A protein surface built largely from helix poses an awkward problem of recognition. Charged, polar and apolar side chains lie within a turn of one another, and a partner must exclude water from the apolar ones while leaving the others solvated or hydrogen bonded. Here the surface belongs to a RusA family crossover junction endodeoxyribonuclease from Pricia antarctica, and the partner is a nanobody (VHH).

The target sequence is: MKLTLPLPPSDNERLIVAWRQRRMILSKKYRDYKTTATSIILEQNPALFTQPLFAPTFENQLPIYIIFYLKDKRRDASDMLKCLLDVMKTLIYTDDKWVVPIFVAPYRIDKENPRVEVEISGGKDYI

The starting nanobody is: QVQLQESGGGSVQAGGSLKLSCAASGRPLSRAMMGWFRQAPGQDREFVATISPSGTTSYADSVKGRFTISRDNAKNTGYLQMNSLKPEDTAVYYCAAYYPFDPRTGEPKLYWGQGTQVTVSS

Backbone model:
């Protein structure tokens, strides 16, 4: 499975303080991102409507291959992984415990098309 | 809670048309990734069509050009217009609504209708 998604928010943008309720809640920025990313994923992979494709275990870990295309060099790209994995949790895979994120290239710059590219092979033995 | 109610199924001759409806209650269908799926006896449930919250549509190759998915947000109802029907389109048709998050839990929630039978005679 290959996906092209918008750049996720940074991890510190995922939650905000709800002072009236004295708790952390999901930010509007993250909720909007999750809606968009979910739509892209389901449009290209309709089988995910019925159930996640992967149920990773210690014996059968799920590598995901990631390339970030940043808008510029000012962004802290390392903080985007949490939101990216969280969007895919319960949608593409049942749990992220045995998901193995792999950066297959250095961060790149593409000012005209900032994005993240993700490849998830069904091949447990493929590396 | 969300409930989905399909209607508009029935029997039709090959080359005929049917329009399925999926009425949603509880939450706006405009916030969901909504889809139509079908299942023939002894087969797995098969993708037919989807419409995103932004209105982007997608179709299985087997129905492309013959079926049209749409949504009426004011009526909270999704539709599947099925034209040029073939015997191979005979199945139980299900609507589905995938909400990316539940307001109470933040977790995604998937709802299914009970299904409506479509039978296409040769």

All structures and verdicts on binding below come from computation, and none from experiment. Residues are numbered sequentially along each chain, without an antibody numbering scheme. Each mutant is made from the current lead, the best design up to that point, and is compared with it. The first lead is the starting nanobody, which cannot be placed on the target with confidence.

The first mutant combines T50F and S52K in CDR2, and predicted affinity falls. Two small hydroxyl side chains give way to an aromatic ring and a long cation. Neither parent nor mutant has a reliable pose, so contacts cannot explain the loss, and the starting design remains the lead.

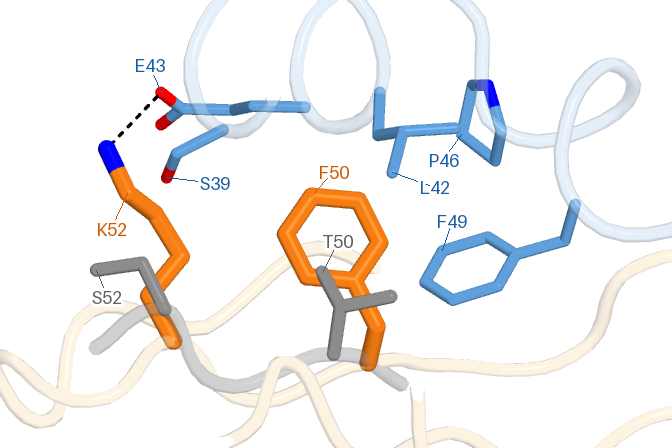
T50F and S52K with target S39, L42, E43, P46 and F49, with old side chains in gray, new ones in orange and target residues in blue. Here and below, any dashes link polar atoms that lie close in one sampled model; some don't hold up in repeat predictions, and the text doesn't count them.

P100L, in CDR3, is predicted to weaken binding. Leucine releases the backbone restraint that proline imposes and adds bulk, but with the placement uncertain before and after, neither effect can be tied to the result. The substitution is dropped.

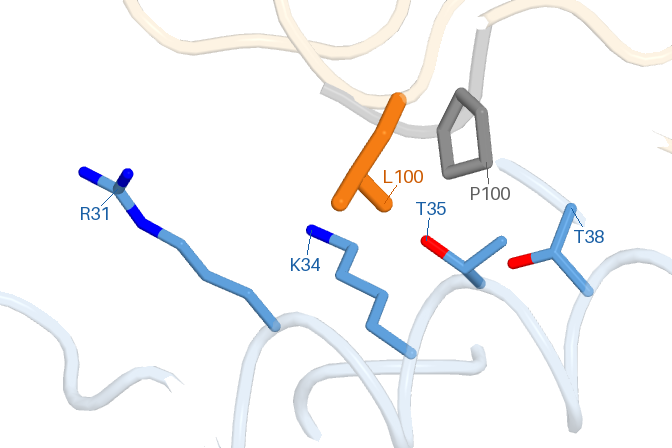
P100L with target R31, K34, T35 and T38.

With Y98E, also in CDR3, the modelled interface deteriorates. A carboxylate replaces a broad aromatic surface, and again no trustworthy geometry emerges to account for the outcome. The lead keeps its tyrosine.

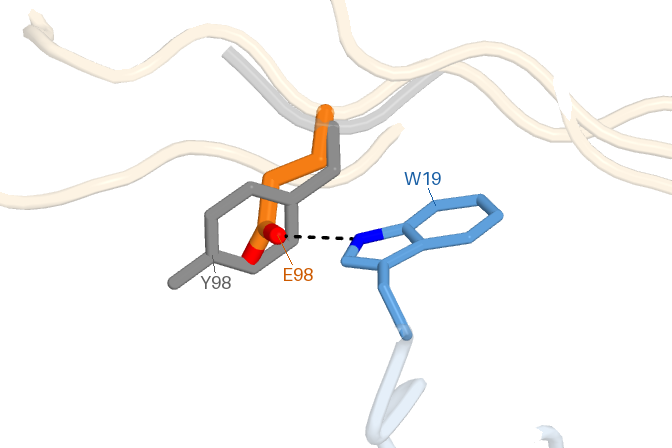
Y98E with target W19, the old binder laid onto the new pose.

P103E, further along CDR3, is predicted to strengthen binding greatly. The nanobody now adopts a well-defined pose, although E103 itself only grazes R31 of the target. So slight a contact hardly explains so large a gain. Removing the proline may let the loop reach a better conformation, and a negative charge may suit the basic neighbourhood of target R31, but both ideas are inferences. This mutant becomes the current lead.

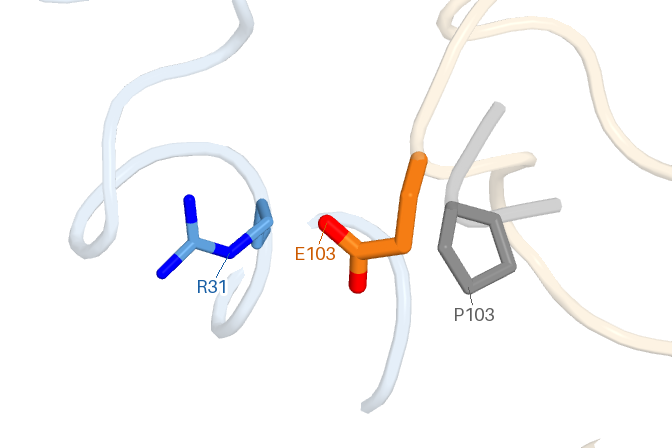
P103E with target R31.

Predicted affinity rises with T56S in CDR2. Threonine rests against the helical residue E43 of the target, whereas serine forms a hydrogen bond to it. Both side chains carry a hydroxyl, so the difference plausibly lies in orientation: without the methyl group, the hydroxyl may turn more easily toward the carboxylate. The lead now carries S56 along with E103.

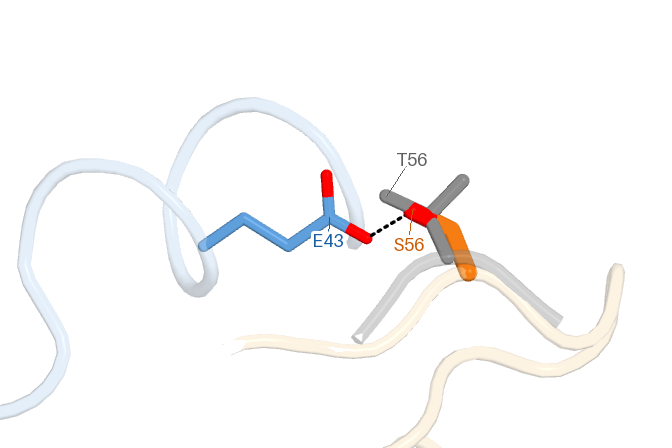
T56S with target E43.

The CDR3 substitution F101L is predicted to be severely damaging. The phenylalanine lies against target L26, R31 and K34, bridging a strand and a helix. Leucine keeps the helical contacts but no longer reaches L26, and the backbone hydrogen bond from binder R104 to target R23 also disappears. The ring's reach appears to help hold this stretch of CDR3 against the target's strand residues, and F101 stays.

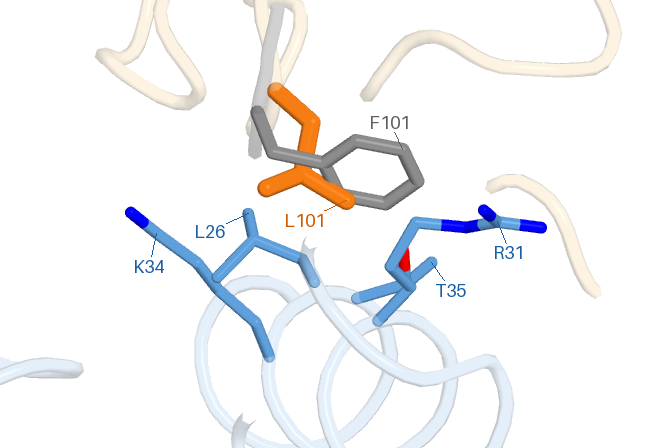
F101L with target L26, R31, K34 and T35.

Together, P100L and E107Q in CDR3 are predicted to destabilize the complex markedly. In the current lead, P100 sits against target K34, T35 and T38, while E107 just brushes T90 in a target loop. The mutant has no dependable pose and is set aside. The closer fit of the proline makes its loss the likelier cause, though this pair cannot separate the two effects.

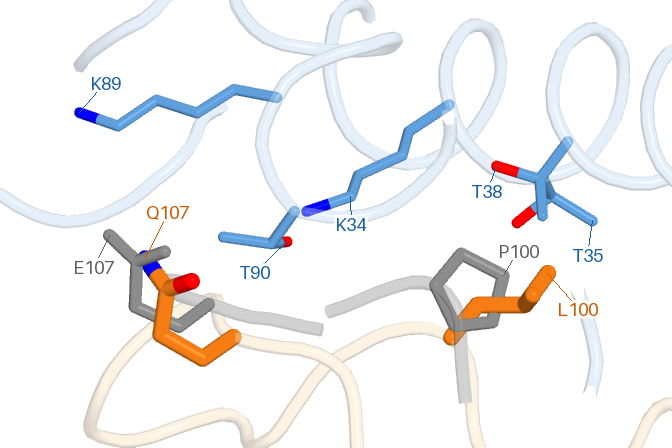
P100L and E107Q with target K34, T35, T38, K89 and T90.

When A96M and G106Y are introduced into CDR3, predicted affinity falls steeply. Beforehand, A96 touches target F49 and the backbone of G106 hydrogen bonds to target K34; afterwards, the nanobody cannot be reliably placed. Methionine may crowd the phenylalanine, or tyrosine may disturb a turn that needs glycine's freedom. Either could be responsible, and neither is kept.

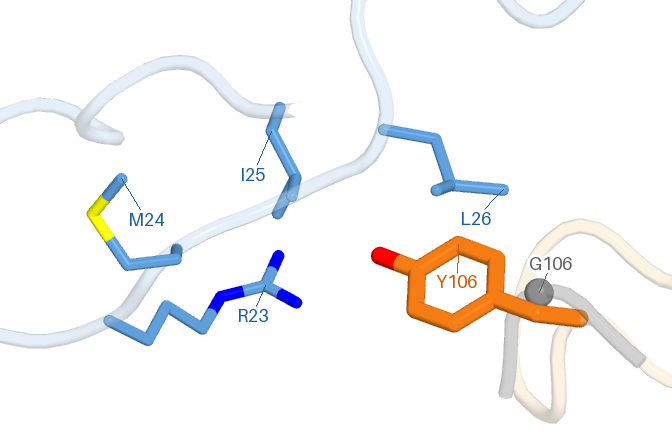
G106Y with target R23, M24, I25 and L26.

S56V, in CDR2, is predicted to weaken binding. Valine still touches target E43 but cannot replace serine's hydrogen bond. Valine and threonine, both branched at the beta carbon, thus merely lean on the glutamate, and each fares worse than serine. The polar bond seems to be what this position contributes, and S56 is retained.

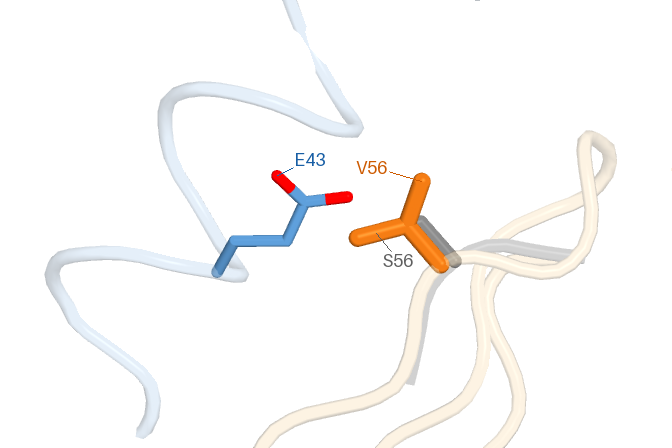
S56V with target E43.

Made alone in the current lead, P100L causes the modelled interface to deteriorate sharply. The proline's fit against target K34, T35 and T38 gives way to an uncertain pose, so this substitution can upset the complex without help from E107Q. Leucine may be too large for that stretch of helix, or too permissive for the loop. The lead is unchanged.

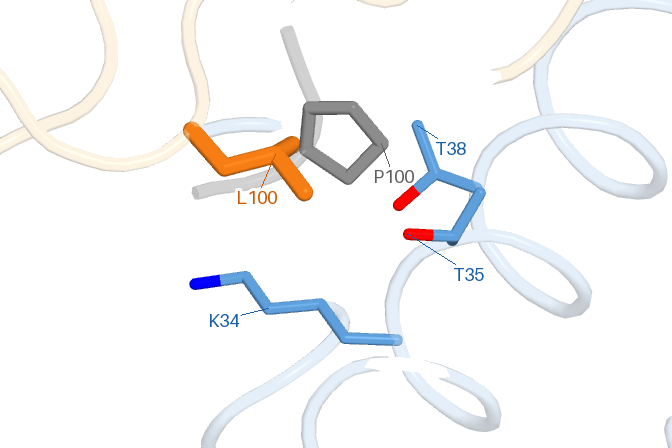
P100L with target K34, T35 and T38.

The pair A96V and L110T, at opposite ends of CDR3, is predicted to be advantageous. Valine maintains the contact that alanine makes with target F49, while threonine largely withdraws from the ring that leucine touches. The binder's framework residue W112 now settles against F49, although P100 loses its contact with target T38. Rearranged packing around the phenylalanine is a reasonable explanation, but the credit cannot be divided. Both substitutions pass into the current lead.

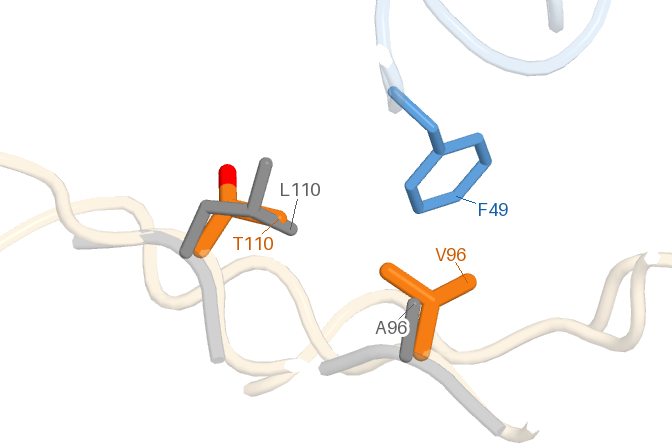
A96V and L110T with target F49.

F101P is predicted to weaken binding greatly. In this lead the phenylalanine contacts target L26 and R31, whereas proline reaches only K34. The neighbouring P100 loses both its packing and its backbone hydrogen bond with target K34, and the bond from R104 to target R23 goes too. Leucine and proline both give up L26 and R23, which supports a need for a large ring here. The mutant is discarded.

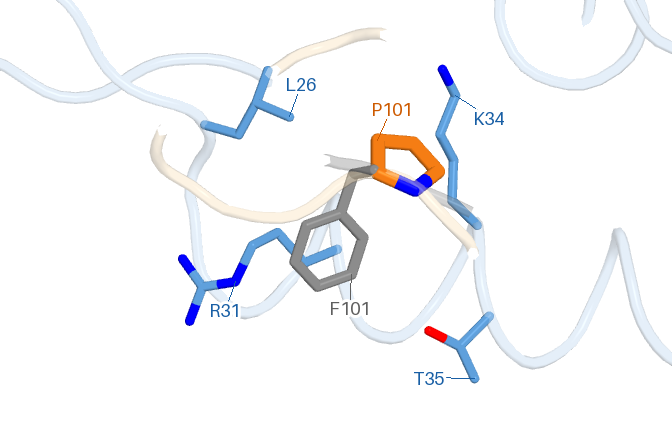
F101P with target L26, R31, K34 and T35.

With P100G, predicted affinity falls a long way. Proline lies against target K34 and T35 and makes a backbone hydrogen bond to K34, but glycine holds no lasting contact. Binder P53, Y98 and R104 also lose their respective contacts with target T35, L91 and R23. New interactions, from E103 to target R31 and from G106 and E107 to target T90, do not compensate. A more flexible loop probably shifts as a whole, and the lead keeps its proline.

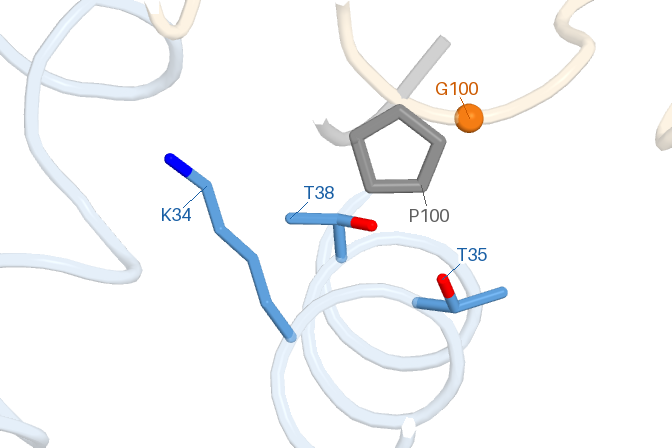
P100G with target K34, T35 and T38.

At the same position, P100H is predicted to destabilize the complex strongly. Histidine touches target T35 and gains a hydrogen bond to T38, but it forfeits the interactions with K34. Binder Y98 also parts from target T38, and R104 from target R23. Since apolar, minimal and polar replacements all fare poorly, proline's compact shape and fixed backbone seem to matter more than a new hydrogen bond. P100 remains.

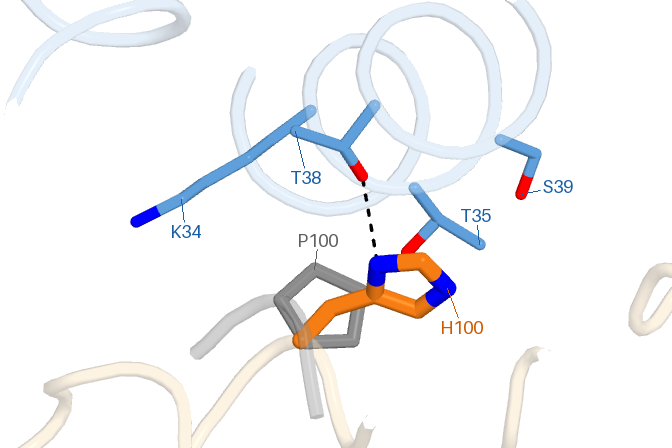
P100H with target K34, T35, T38 and S39.

Combining M33K in CDR1 with Y98N in CDR3 is predicted to be highly damaging. In the lead, M33 lies across target S39, L42, E43 and F49, and Y98 covers target T38, L42, F49 and L91. The mutant loses any well-defined pose, even though a lysine might in principle pair with E43. Polar groups probably make poor partners for the apolar patch these residues share, but their separate costs are unknown. Neither is adopted.

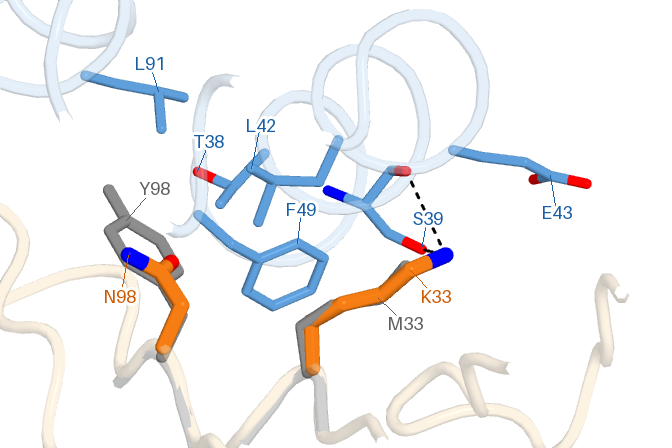
M33K and Y98N with target T38, S39, L42, E43, F49 and L91.

T57V, in CDR2, is predicted to be tolerated, with essentially no change. Threonine only skims target E43, and valine makes no persistent contact. Binder W112 loses touch with target T50 at no evident cost. Position 57 appears peripheral, and with nothing gained the current lead stands.

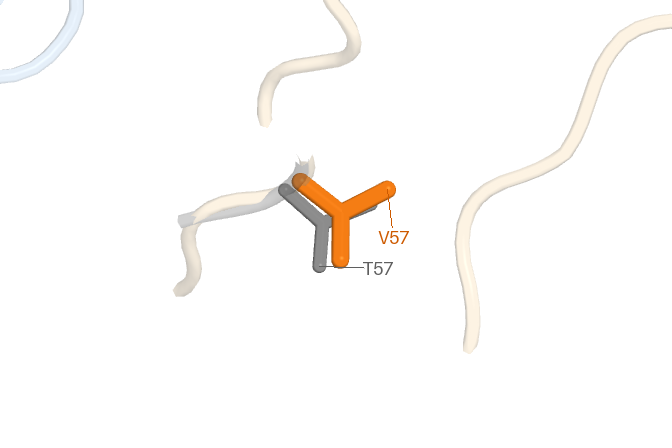
T57V, with no target residue close enough to be drawn.

Predicted affinity holds about level with P53S, also in CDR2. Proline rests on target T35, which serine scarcely reaches, and the contact between W112 and target T50 again lapses. Unlike P100, this proline seems to contribute little through either packing or rigidity. The substitution is not carried forward.

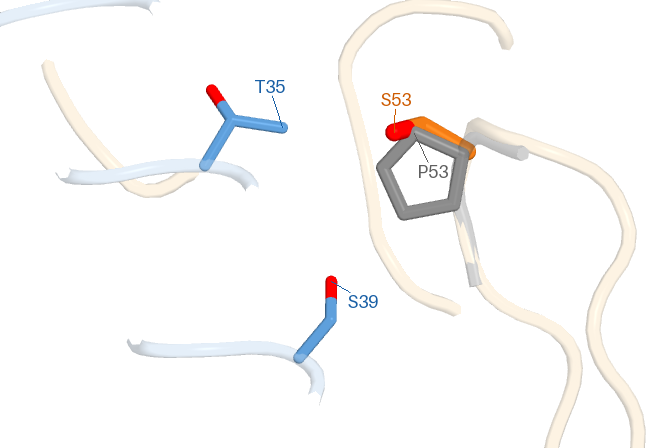
P53S with target T35 and S39.

With M33F in CDR1, the modelled interface deteriorates badly. Phenylalanine keeps methionine's contacts with target S39, L42 and F49 and adds T35 and T38, but it leaves E43. Around it, S56 loses its hydrogen bond to target E43, Y98 its packing with target L42, and P100 its packing with target T35, while P108 gains a contact with target T90. The rigid ring appears to displace neighbours that flexible methionine accommodates, and M33 is kept.

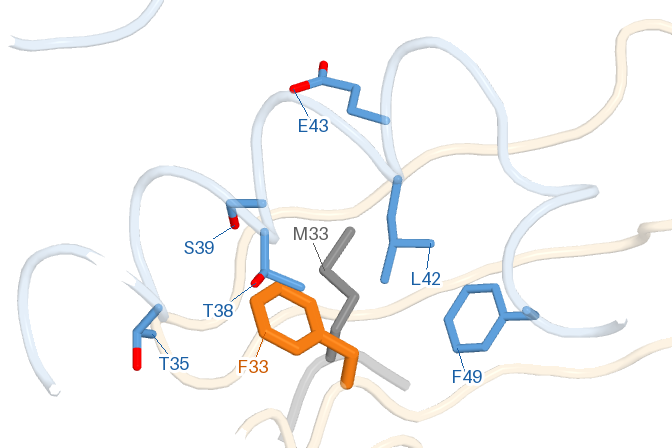
M33F with target T35, T38, S39, L42, E43 and F49.

The best design overall therefore carries T56S, A96V, P103E and L110T. Its predicted binding is far stronger than that of the starting nanobody, and its interface is modelled with confidence.

Its sequence is: QVQLQESGGGSVQAGGSLKLSCAASGRPLSRAMMGWFRQAPGQDREFVATISPSGSTSYADSVKGRFTISRDNAKNTGYLQMNSLKPEDTAVYYCVAYYPFDERTGEPKTYWGQGTQVTVSS

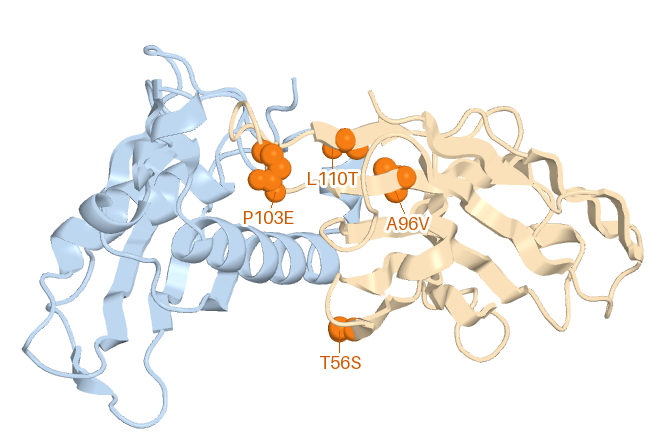
The whole final complex, with the target in pale blue, the binder in pale orange and the side chains that differ from the start as orange spheres.

Against this target, the predictions favor a closely fitted apolar surface around F49 and L42. Binder M33 and Y98 contact both, while F37, T50, V96 and W112 of the binder gather around F49, and framework F37 and F47 cover target P46. Position 33 does best with flexible methionine. An aromatic residue at 98 and the pairing of V96 with T110 are also favored, though the evidence there comes mainly from double mutants.

Further along the site, the predictions favor a precisely shaped CDR3. This means proline at 100 against target K34 and T35, phenylalanine at 101 reaching target L26 and R31, glutamate in place of proline at 103, and backbone hydrogen bonds from R104 and G106 to target R23 and K34, respectively. In CDR2, a small hydrogen bond donor at 56 suits target E43. Binder R31 forms a salt bridge with target D32 while lying near the like charge of target R31, a balance that no mutant tests.

Positions 53 and 57 tolerate the modest changes tried. The changes predicted to be worth avoiding are replacing P100, shrinking F101, branching the side chain at 56, enlarging 96 and 106 together, making 33 and 98 polar together, and placing a ring at 33 that gains contacts at its neighbours' expense.